# Walking a nanobody across a thioredoxin active-site surface

The target is a putative thioredoxin from the bacterium *Segatella buccae*. Thioredoxins are small proteins that reduce disulfide bonds in other proteins, using a pair of cysteines in a Trp-Cys-X-X-Cys motif. The chain modelled here, which may be one domain of the protein, is:

Target sequence: MTGKWILGLAALSLVCTTACSRKGTTAGPQGGDTATSVADTATAAAPDTASGHVTELSTALFKQRVNDYESHPGKWVFKGDKPAVIDFYATWCKPCMMLAPVVESIAAEYGDKVDFYKVDIDREPELARIFKIDAIPLLLFVPKNGEPRPYTGGQDRASVVKMLKSVM

The binder is a nanobody, a single antibody domain that usually recognizes its target through three loops, CDR1 to CDR3. Residues in both chains are numbered sequentially along the sequences shown.

Starting binder sequence: QVQLVESGGALVQPGGSLRLSCAASGFTVSLYSIRWYRQAPGKEREWVAGMGLIAFVTSYEDSVKGRFTISRDDARNTVYLQMNSLKPEDTAVYYCNVGDKTDYWGQGTQVTVSS

Here is the predicted structure of the unmutated complex.
């Protein structure tokens, strides 16, 4: 059973200044997206890249790199050597998709000092349950020492970097 | 015969509430992520809310957060959008969309918020 944490995912004031406008694209019978149309190295290059990039986590890889919550129930035991940022997202979440390039940009600058991860909550439902994630996007800032800090505040680069520096 | 039918749009006064329905037939709605979009006259269709395969994980566009709630009734194969504290800027045609593909749309339902 999960621990008694702590990851109060509740509701800090979310200030998302997203002006998401979508072009009038109508879903038609023009499907036919091929895997090749996104043939940019989504494959074997998915090995663990620590620097400058955001690494996708499965539940298994999360336990290996971040926290094995089964080994220490109710207790946060961070396994990383550097602070980390974890971006919890889903592909249907428009604000998540707008945040992703911001996090990639930050990861390119700070990747030598901070590990950057992302988790698709539809593919990793166990992680969503363990961390009681009920609203996305959610960034989890993980200091090297101490407990992780959920963040739902401003998603512009400056706001995210400010939080990042607080755990560095 | 895959079909999505939106309903429940109406004319309401500012501050009012509506519940939109999206009835699905020909497939099981709980197997897909679910989204609501809206399109005001002369504007592009914009994303309003989404719900993942885990029914308690949701996300909302900022201007509707705290006022709108997406939900699903699996027994009726129907998706809902509860809209409270409606404002004139919520006036639009509302569409539901299910799946991670863009090929399931209905005709939409008109919501008009006017005093």
């Amino acid at each position: 059973m999960t621990g008694k944490w702590i990851l109060g995912l509740a509701a800090l004031s979310l200030v998302c200044t997203t002006a998401c406008s979508r072009k009038g694209t109508t879903a038609g019978p023009q499907g036919g997206d091929t895997a090749t149309s996104v043939a940019d190295t989504a494959t074997a290059a998915a090995p663990d890249t620590a620097s400058g990039h955001v690494t996708e986590l499965s539940t298994a890889l999360f336990k290996q790199r971040v926290n094995d919550y089964e080994s220490h129930p109710g207790k946060w035991v961070f396994k990383g050597d550097k602070p980390a940022v974890i971006d919890f997202y889903a592909t249907w979440c428009k604000p998540c998709m707008m945040l992703a390039p911001v996090v990639e940009s930050i990861a390119a600058e700070y990747g030598d000092k901070v590990d950057f991860y992302k988790v698709d909550i539809d593919r990793e439902p166990e992680l969503a349950r363990i961390f009681k994630i009920d609203a996305i996007p959610l960034l989890l800032f993980v200091p090297k020492n101490g407990e992780p800090r959920p963040y739902t505040g401003g998603q512009d680069r400056a706001s995210v970097v400010k939080m990042l520096k607080s755990v560095m | 015969q895959v079909q999505l039918v939106e309903s429940g749009g109406a004319l309401v006064q500012p501050g009012g509430s509506l519940r939109l329905s999206c009835a699905a037939s020909g497939f099981t709605v709980s197997l897909y992520s679910i989204r609501w979009y809206r399109q005001a006259p002369g504007k592009e269709r914009e994303w309003v809310a989404g719900m993942g395969l885990i029914a308690f994980v949701t996300s909302y566009e900022d201007s509707v957060k705290g006022r709108f709630t997406i939900s699903r009734d699996d027994a009726r194969n129907t998706v809902y959008l509860q809209m409270n504290s409606l404002k004139p800027e919520d006036t639009a045609v509302y569409y539901c969309n299910v799946g991670d593909k863009t090929d399931y749309w209905g005709q939409g339902t008109q919501v008009t918020v006017s005093s």

The site lies around the target's active-site motif. Target Trp92 offers a broad aromatic surface, with Cys93, Lys94 and Pro95 beside it. Nearby are Ile121 and Asp122, Pro125 just beyond them, and the loop containing Asp134 and Ile136. It is a largely hydrophobic patch with exposed backbone and some charge at its edges.

The starting binder meets this patch mostly through CDR2. Its Val57 packs against Trp92, Ile121 and Ile136, and Thr58 and Ser59 hydrogen-bond along the Asp134–Ile136 loop. Ser33 and Arg35 of CDR1 rest on Trp92, as does the framework residue Trp47, which also reaches Lys94 and Pro95.

The structures and the rankings below all come from computation; no affinity was measured. Each round tests one or more substitutions on the parent, meaning the best-ranked design so far.

## Round 1: T58N

The T58N variant was predicted to show far weaker binding than the parent, so the starting design remained the parent. Thr58 sits in CDR2, where its backbone formed hydrogen bonds with the backbone of target Asp134 and Ile136. With Asn58, the model settled on no reliable placement, so the new residue's contacts cannot be read. Asparagine still has a backbone that could in principle make such bonds, so the old contacts alone do not explain the size of the drop.

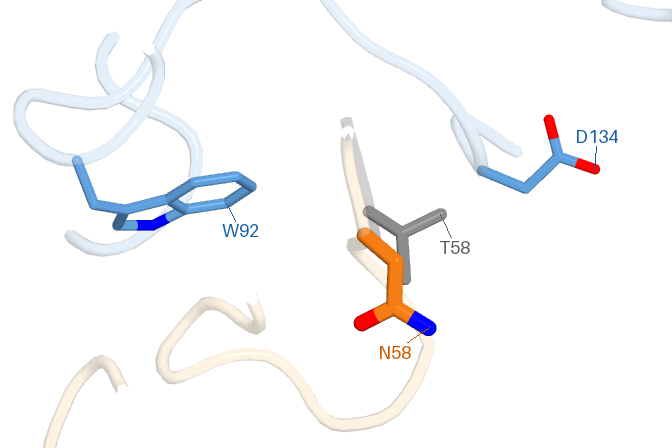
T58N near target Trp92 and Asp134, with the variant laid onto the parent's pose; the old side chain is gray, the new one orange and the target's residues blue. Dashes in these pictures mark polar contacts in a single prediction; the description keeps to bonds found in a majority of the models.

## Round 2: S33G/T102I

S33G/T102I was worth a look, because the pair was predicted to improve binding to the target, and this double variant became the parent. In CDR1, Ser33 had packed against target Trp92, while Gly33 only grazed it. In CDR3, neither Thr102 nor Ile102 held a steady contact with the target. The binder's pose moved, and Ile54 in CDR2 now packed against Ile121 as well. That extra hydrophobic contact may have helped, but this round cannot divide the gain between the two substitutions.

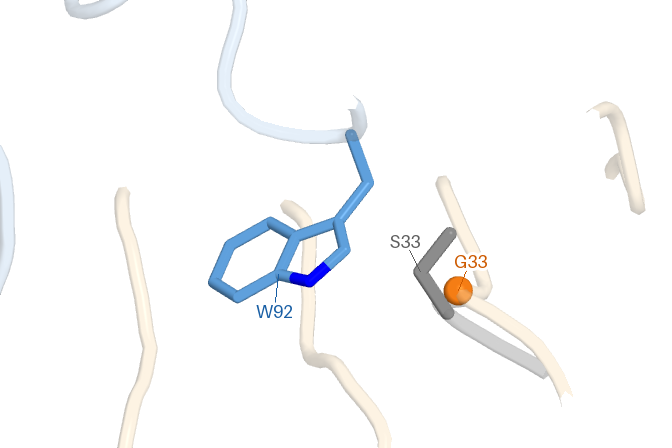
S33G beside target Trp92, with the old binder laid onto the new pose.

## Round 3: G33S

In this model, G33S appeared to leave the binder no better or worse at binding the target, and the parent was kept. The substitution restored the original serine while keeping Ile102, and Ser33 again packed against target Trp92, in a different overall pose. Regaining that contact brought no predicted benefit. Because this variant amounts to the starting design plus T102I, its standing suggests that T102I accounts for much of the previous gain, although Ile102's lack of steady contact leaves the mechanism open.

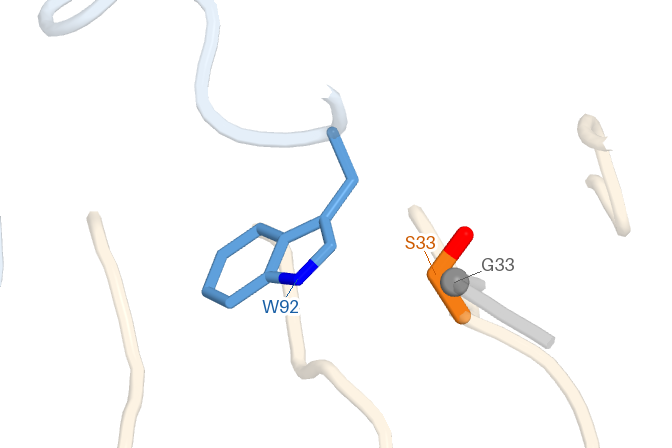
G33S beside target Trp92.

## Round 4: G33A

The G33A variant was predicted to show binding on par with the parent, which stayed in place. Where Gly33 had only brushed target Trp92, Ala33 packed against it, and the pose shifted. Alanine adds just one small nonpolar group, so the likely reading is that the site tolerates it without gaining much from the added contact.

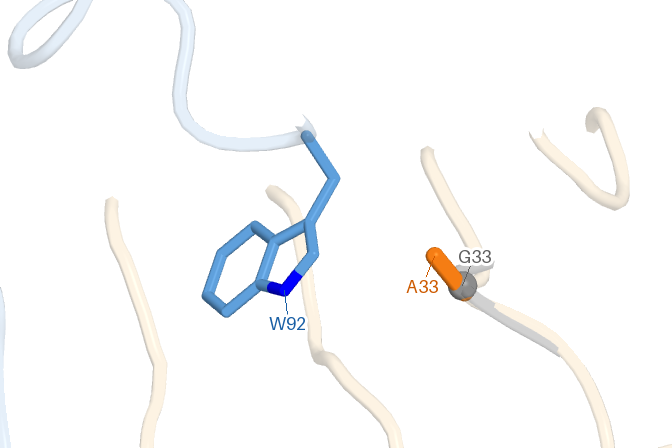
G33A beside target Trp92, with the old binder laid onto the new pose.

## Round 5: S59N

S59N was worth a look, because it was predicted to impair binding to the target severely; the parent was unchanged. Ser59, in CDR2, packed against target Trp92, Cys93 and Ile136, and its side chain hydrogen-bonded to the backbone of Ile136. For Asn59 the model gave no dependable pose. Asparagine is also polar and able to hydrogen-bond, so its larger size is the more likely problem in a spot where serine touched three residues at once.

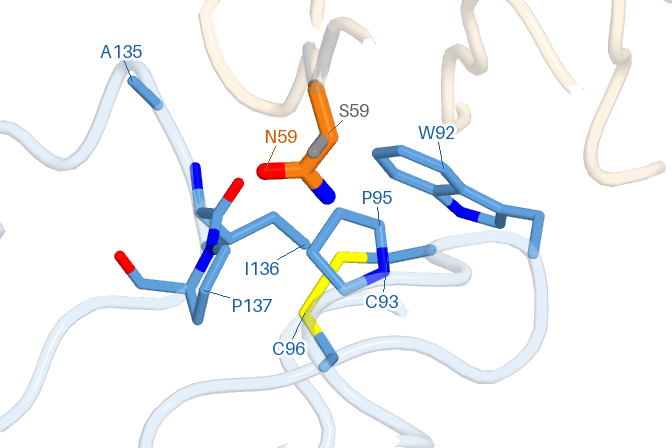
S59N among target residues including Trp92, Cys93 and Ile136, with the variant laid onto the parent's pose.

## Round 6: V57G

In this model, V57G appeared to leave the binder far worse at binding the target, and the parent did not change. Val57, in the middle of CDR2, packed against target Trp92, Ile121 and Ile136. Glycine has no side chain with which to replace those hydrophobic contacts, which probably contributed to the loss. The model could not place this variant reliably either.

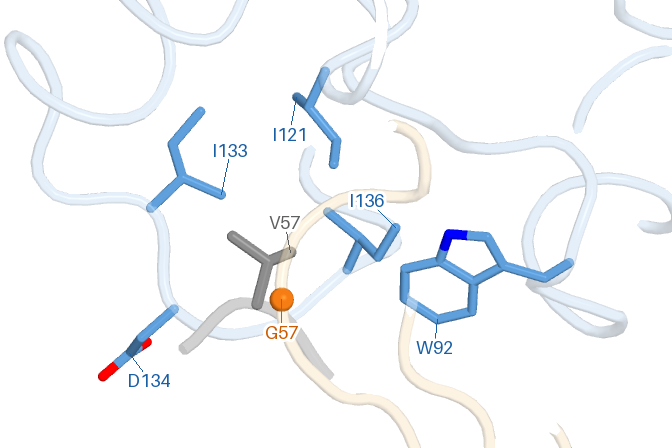
V57G near target residues including Trp92, Ile121 and Ile136, with the variant laid onto the parent's pose.

## Round 7: I54T

The I54T variant was predicted to show stronger binding than the parent, and it took over that role. Ile54, in CDR2, had packed against target Ile121 and Pro125. After a shift in pose, Thr54 made only light contact with Asp122 and Pro125. On contacts alone this looks like a loss, so they do not explain the improvement. One possibility is that a smaller, polar side chain is better suited to the neighborhood of charged Asp122.

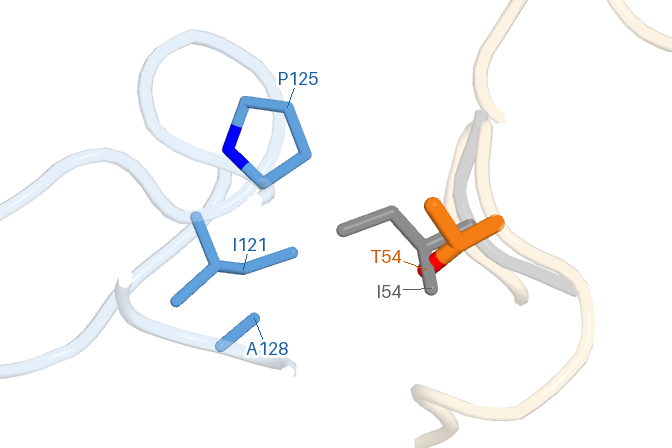
I54T near target Ile121, Pro125 and Ala128.

## Round 8: G33L

G33L was worth a look, because it was predicted to impair binding to the target by a large margin, leaving the parent as it was. Leu33 did pack against target Trp92, which Gly33 had scarcely touched. Yet the pose shifted, and two other binder contacts disappeared: Arg35 on Trp92 and Leu53 on Asp122. Serine and alanine had been tolerated here, so leucine's greater bulk probably cost more than its own contact returned.

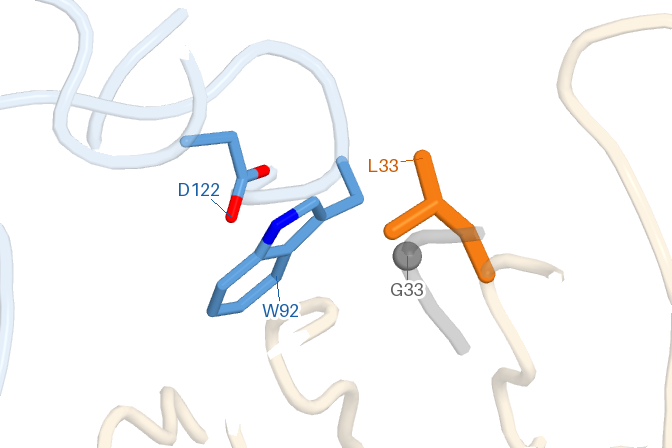
G33L near target Trp92 and Asp122.

## Round 9: G52K

In this model, G52K appeared to leave the binder far worse at binding the target, so the parent stood. Gly52, in CDR2, lightly touched target Trp92 and Asp122. A positive lysine near a negative aspartate might sound attractive, but the model found no trustworthy pose for it. Any benefit from opposite charges was evidently not enough, perhaps because the long side chain had too little room.

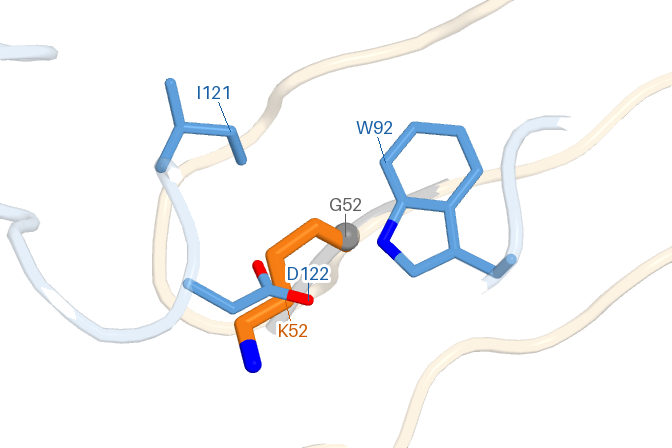
G52K near target Trp92, Ile121 and Asp122, with the variant laid onto the parent's pose.

## Round 10: G52L

The G52L variant was predicted to show far weaker binding than the parent, which was retained. The starting point was the same: Gly52 in light contact with target Trp92 and Asp122. Leu52, like Lys52, had no reliable pose. One side chain is charged and the other hydrophobic, so the feature they share, much greater size than glycine, is the likelier cause.

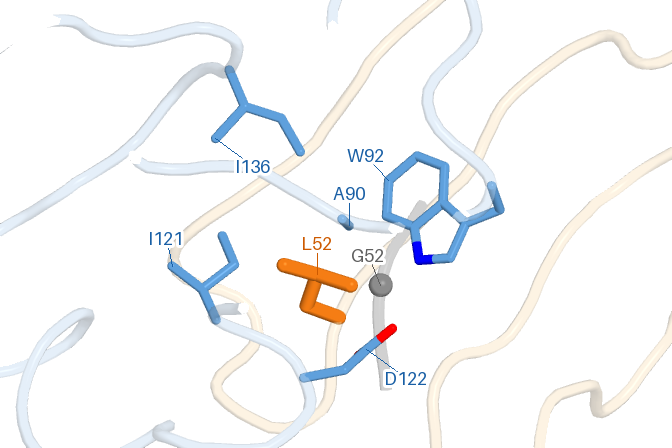
G52L near target residues including Trp92, Ile121 and Asp122.

## Round 11: G50P/S59Y

G50P/S59Y was worth a look, because the pair was predicted to impair binding to the target heavily, and the parent remained. Gly50, at the start of CDR2, just touched target Trp92. Ser59 packed against Trp92, Cys93 and Ile136 and hydrogen-bonded through its side chain to the Ile136 backbone. Neither replacement could be placed with confidence. Both are bulkier than the residues they replaced, which may have disturbed this close contact, but the round cannot apportion the damage.

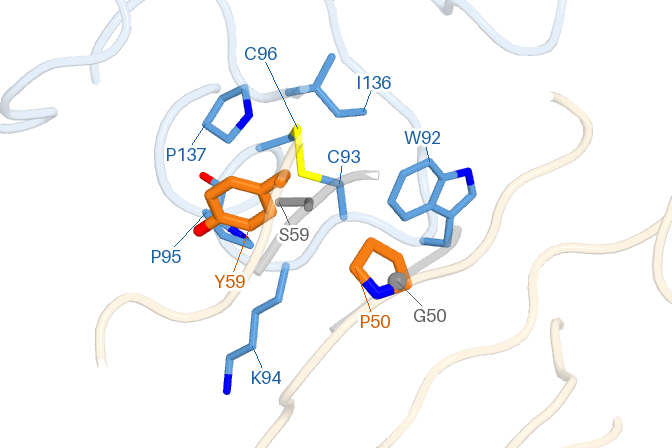
G50P and S59Y near target residues including Trp92, Cys93 and Ile136, with the variant laid onto the parent's pose.

## Round 12: D100Q

In this model, D100Q appeared to leave the binder worse at binding the target, and the parent was kept. Asp100, in CDR3, lightly touched target Thr91; Gln100 had no steady contact. The substitution also removed a negative charge, which may matter, but so slight an original contact does little to explain the result.

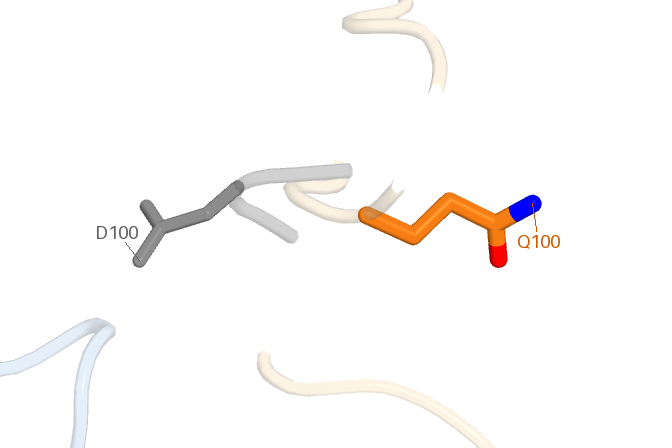
D100Q in CDR3, with the old binder laid onto the new pose and no target residue close enough to be drawn.

## Round 13: L53P

The L53P variant was predicted to show stronger binding than the parent, and it became the new parent. Leu53, in CDR2, had packed against target Asp122 and hydrogen-bonded to it through its backbone. Pro53 kept the packing but not the hydrogen bond. Elsewhere, Trp47 gained packing on Cys93, while Thr54 packed against Ile121 and its side chain hydrogen-bonded to that residue's backbone. Val57 lost its contact with Trp92. The gains at neighboring residues plausibly outweighed the losses.

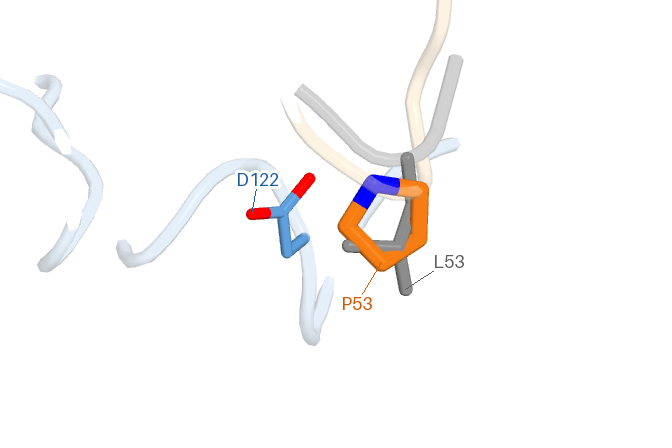
L53P beside target Asp122.

## Round 14: G50N

G50N was worth a look, because it was predicted to impair binding to the target greatly; the parent held its place. Gly50 barely met target Trp92, and the model had no confident placement for Asn50. Here position 50 changed alone, so this result shows that it is sensitive in its own right. Asparagine's added bulk is a reasonable suspect.

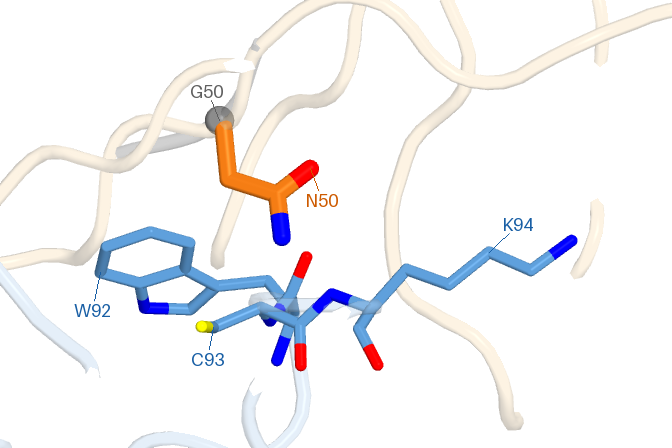
G50N near target Trp92, Cys93 and Lys94, with the variant laid onto the parent's pose.

## Round 15: V57Y/D100N

In this model, V57Y/D100N appeared to leave the binder far worse at binding the target, and the parent was not replaced. Val57 packed against target Ile121 and Ile136, while Asp100 lightly touched Thr91. Neither new residue had a dependable pose. Tyrosine is much larger than valine, and asparagine lacks aspartate's charge; either change could have contributed, and the round does not separate them.

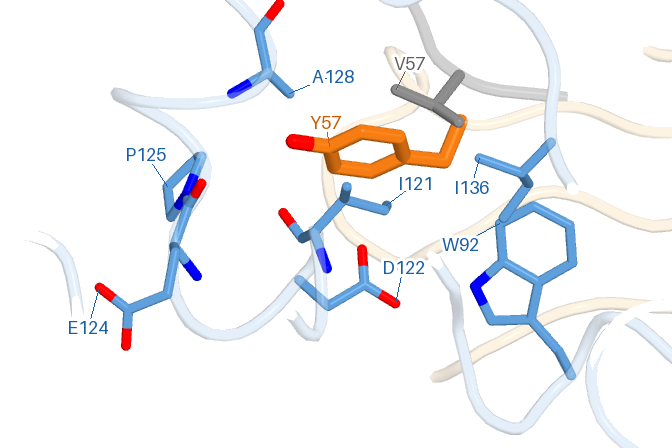
V57Y near target residues including Trp92, Ile121 and Ile136, with the variant laid onto the parent's pose.

## The final design

The best-ranked design is the parent from round 13, which combines S33G, T102I, I54T and L53P. Its predicted binding is far better than that of the starting design, and its modelled interface is confident.

Final binder sequence: QVQLVESGGALVQPGGSLRLSCAASGFTVSLYGIRWYRQAPGKEREWVAGMGPTAFVTSYEDSVKGRFTISRDDARNTVYLQMNSLKPEDTAVYYCNVGDKIDYWGQGTQVTVSS

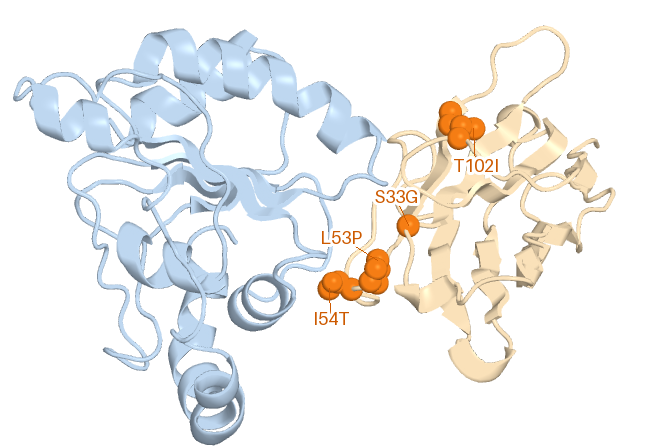
The whole final complex, with the target pale blue, the binder pale orange and the side chains that differ from the start shown as orange spheres.

## What this target wants from a binder

The predictions favor a compact CDR2 laid across the active-site surface. At position 57, a mid-sized hydrophobic side chain suits target Ile121 and Ile136: valine served well, glycine failed, and tyrosine failed alongside a second change. At position 59, small, polar serine fits against Trp92, Cys93 and Ile136 while hydrogen-bonding to the Ile136 backbone. Asparagine failed there, as did tyrosine when paired with G50P. Thr58 should be kept for its backbone pairing with Asp134 and Ile136, though why asparagine failed is unclear.

Proline at 53 and threonine at 54 are favored near Ile121 and Asp122. In the final model, Thr54 hydrogen-bonds to both residues. Trp47 and Arg35 cover Trp92, with Trp47 also reaching Cys93, Lys94 and Pro95, and Phe56 packs against Ala128 and Arg129. None of these three was varied, so their preferences remain untested.

Room is limited around Trp92. Position 33 accepted glycine, serine or alanine about equally, but not leucine. Glycine is the predicted choice at 50 and 52, where every larger replacement tried fared far worse. In CDR3, Asp100 is best left alone, and Ile102 seems helpful for reasons the contacts do not show. Above all, the predictions advise against adding bulk merely to gain contact: at position 33, more contact with Trp92 never improved the ranking.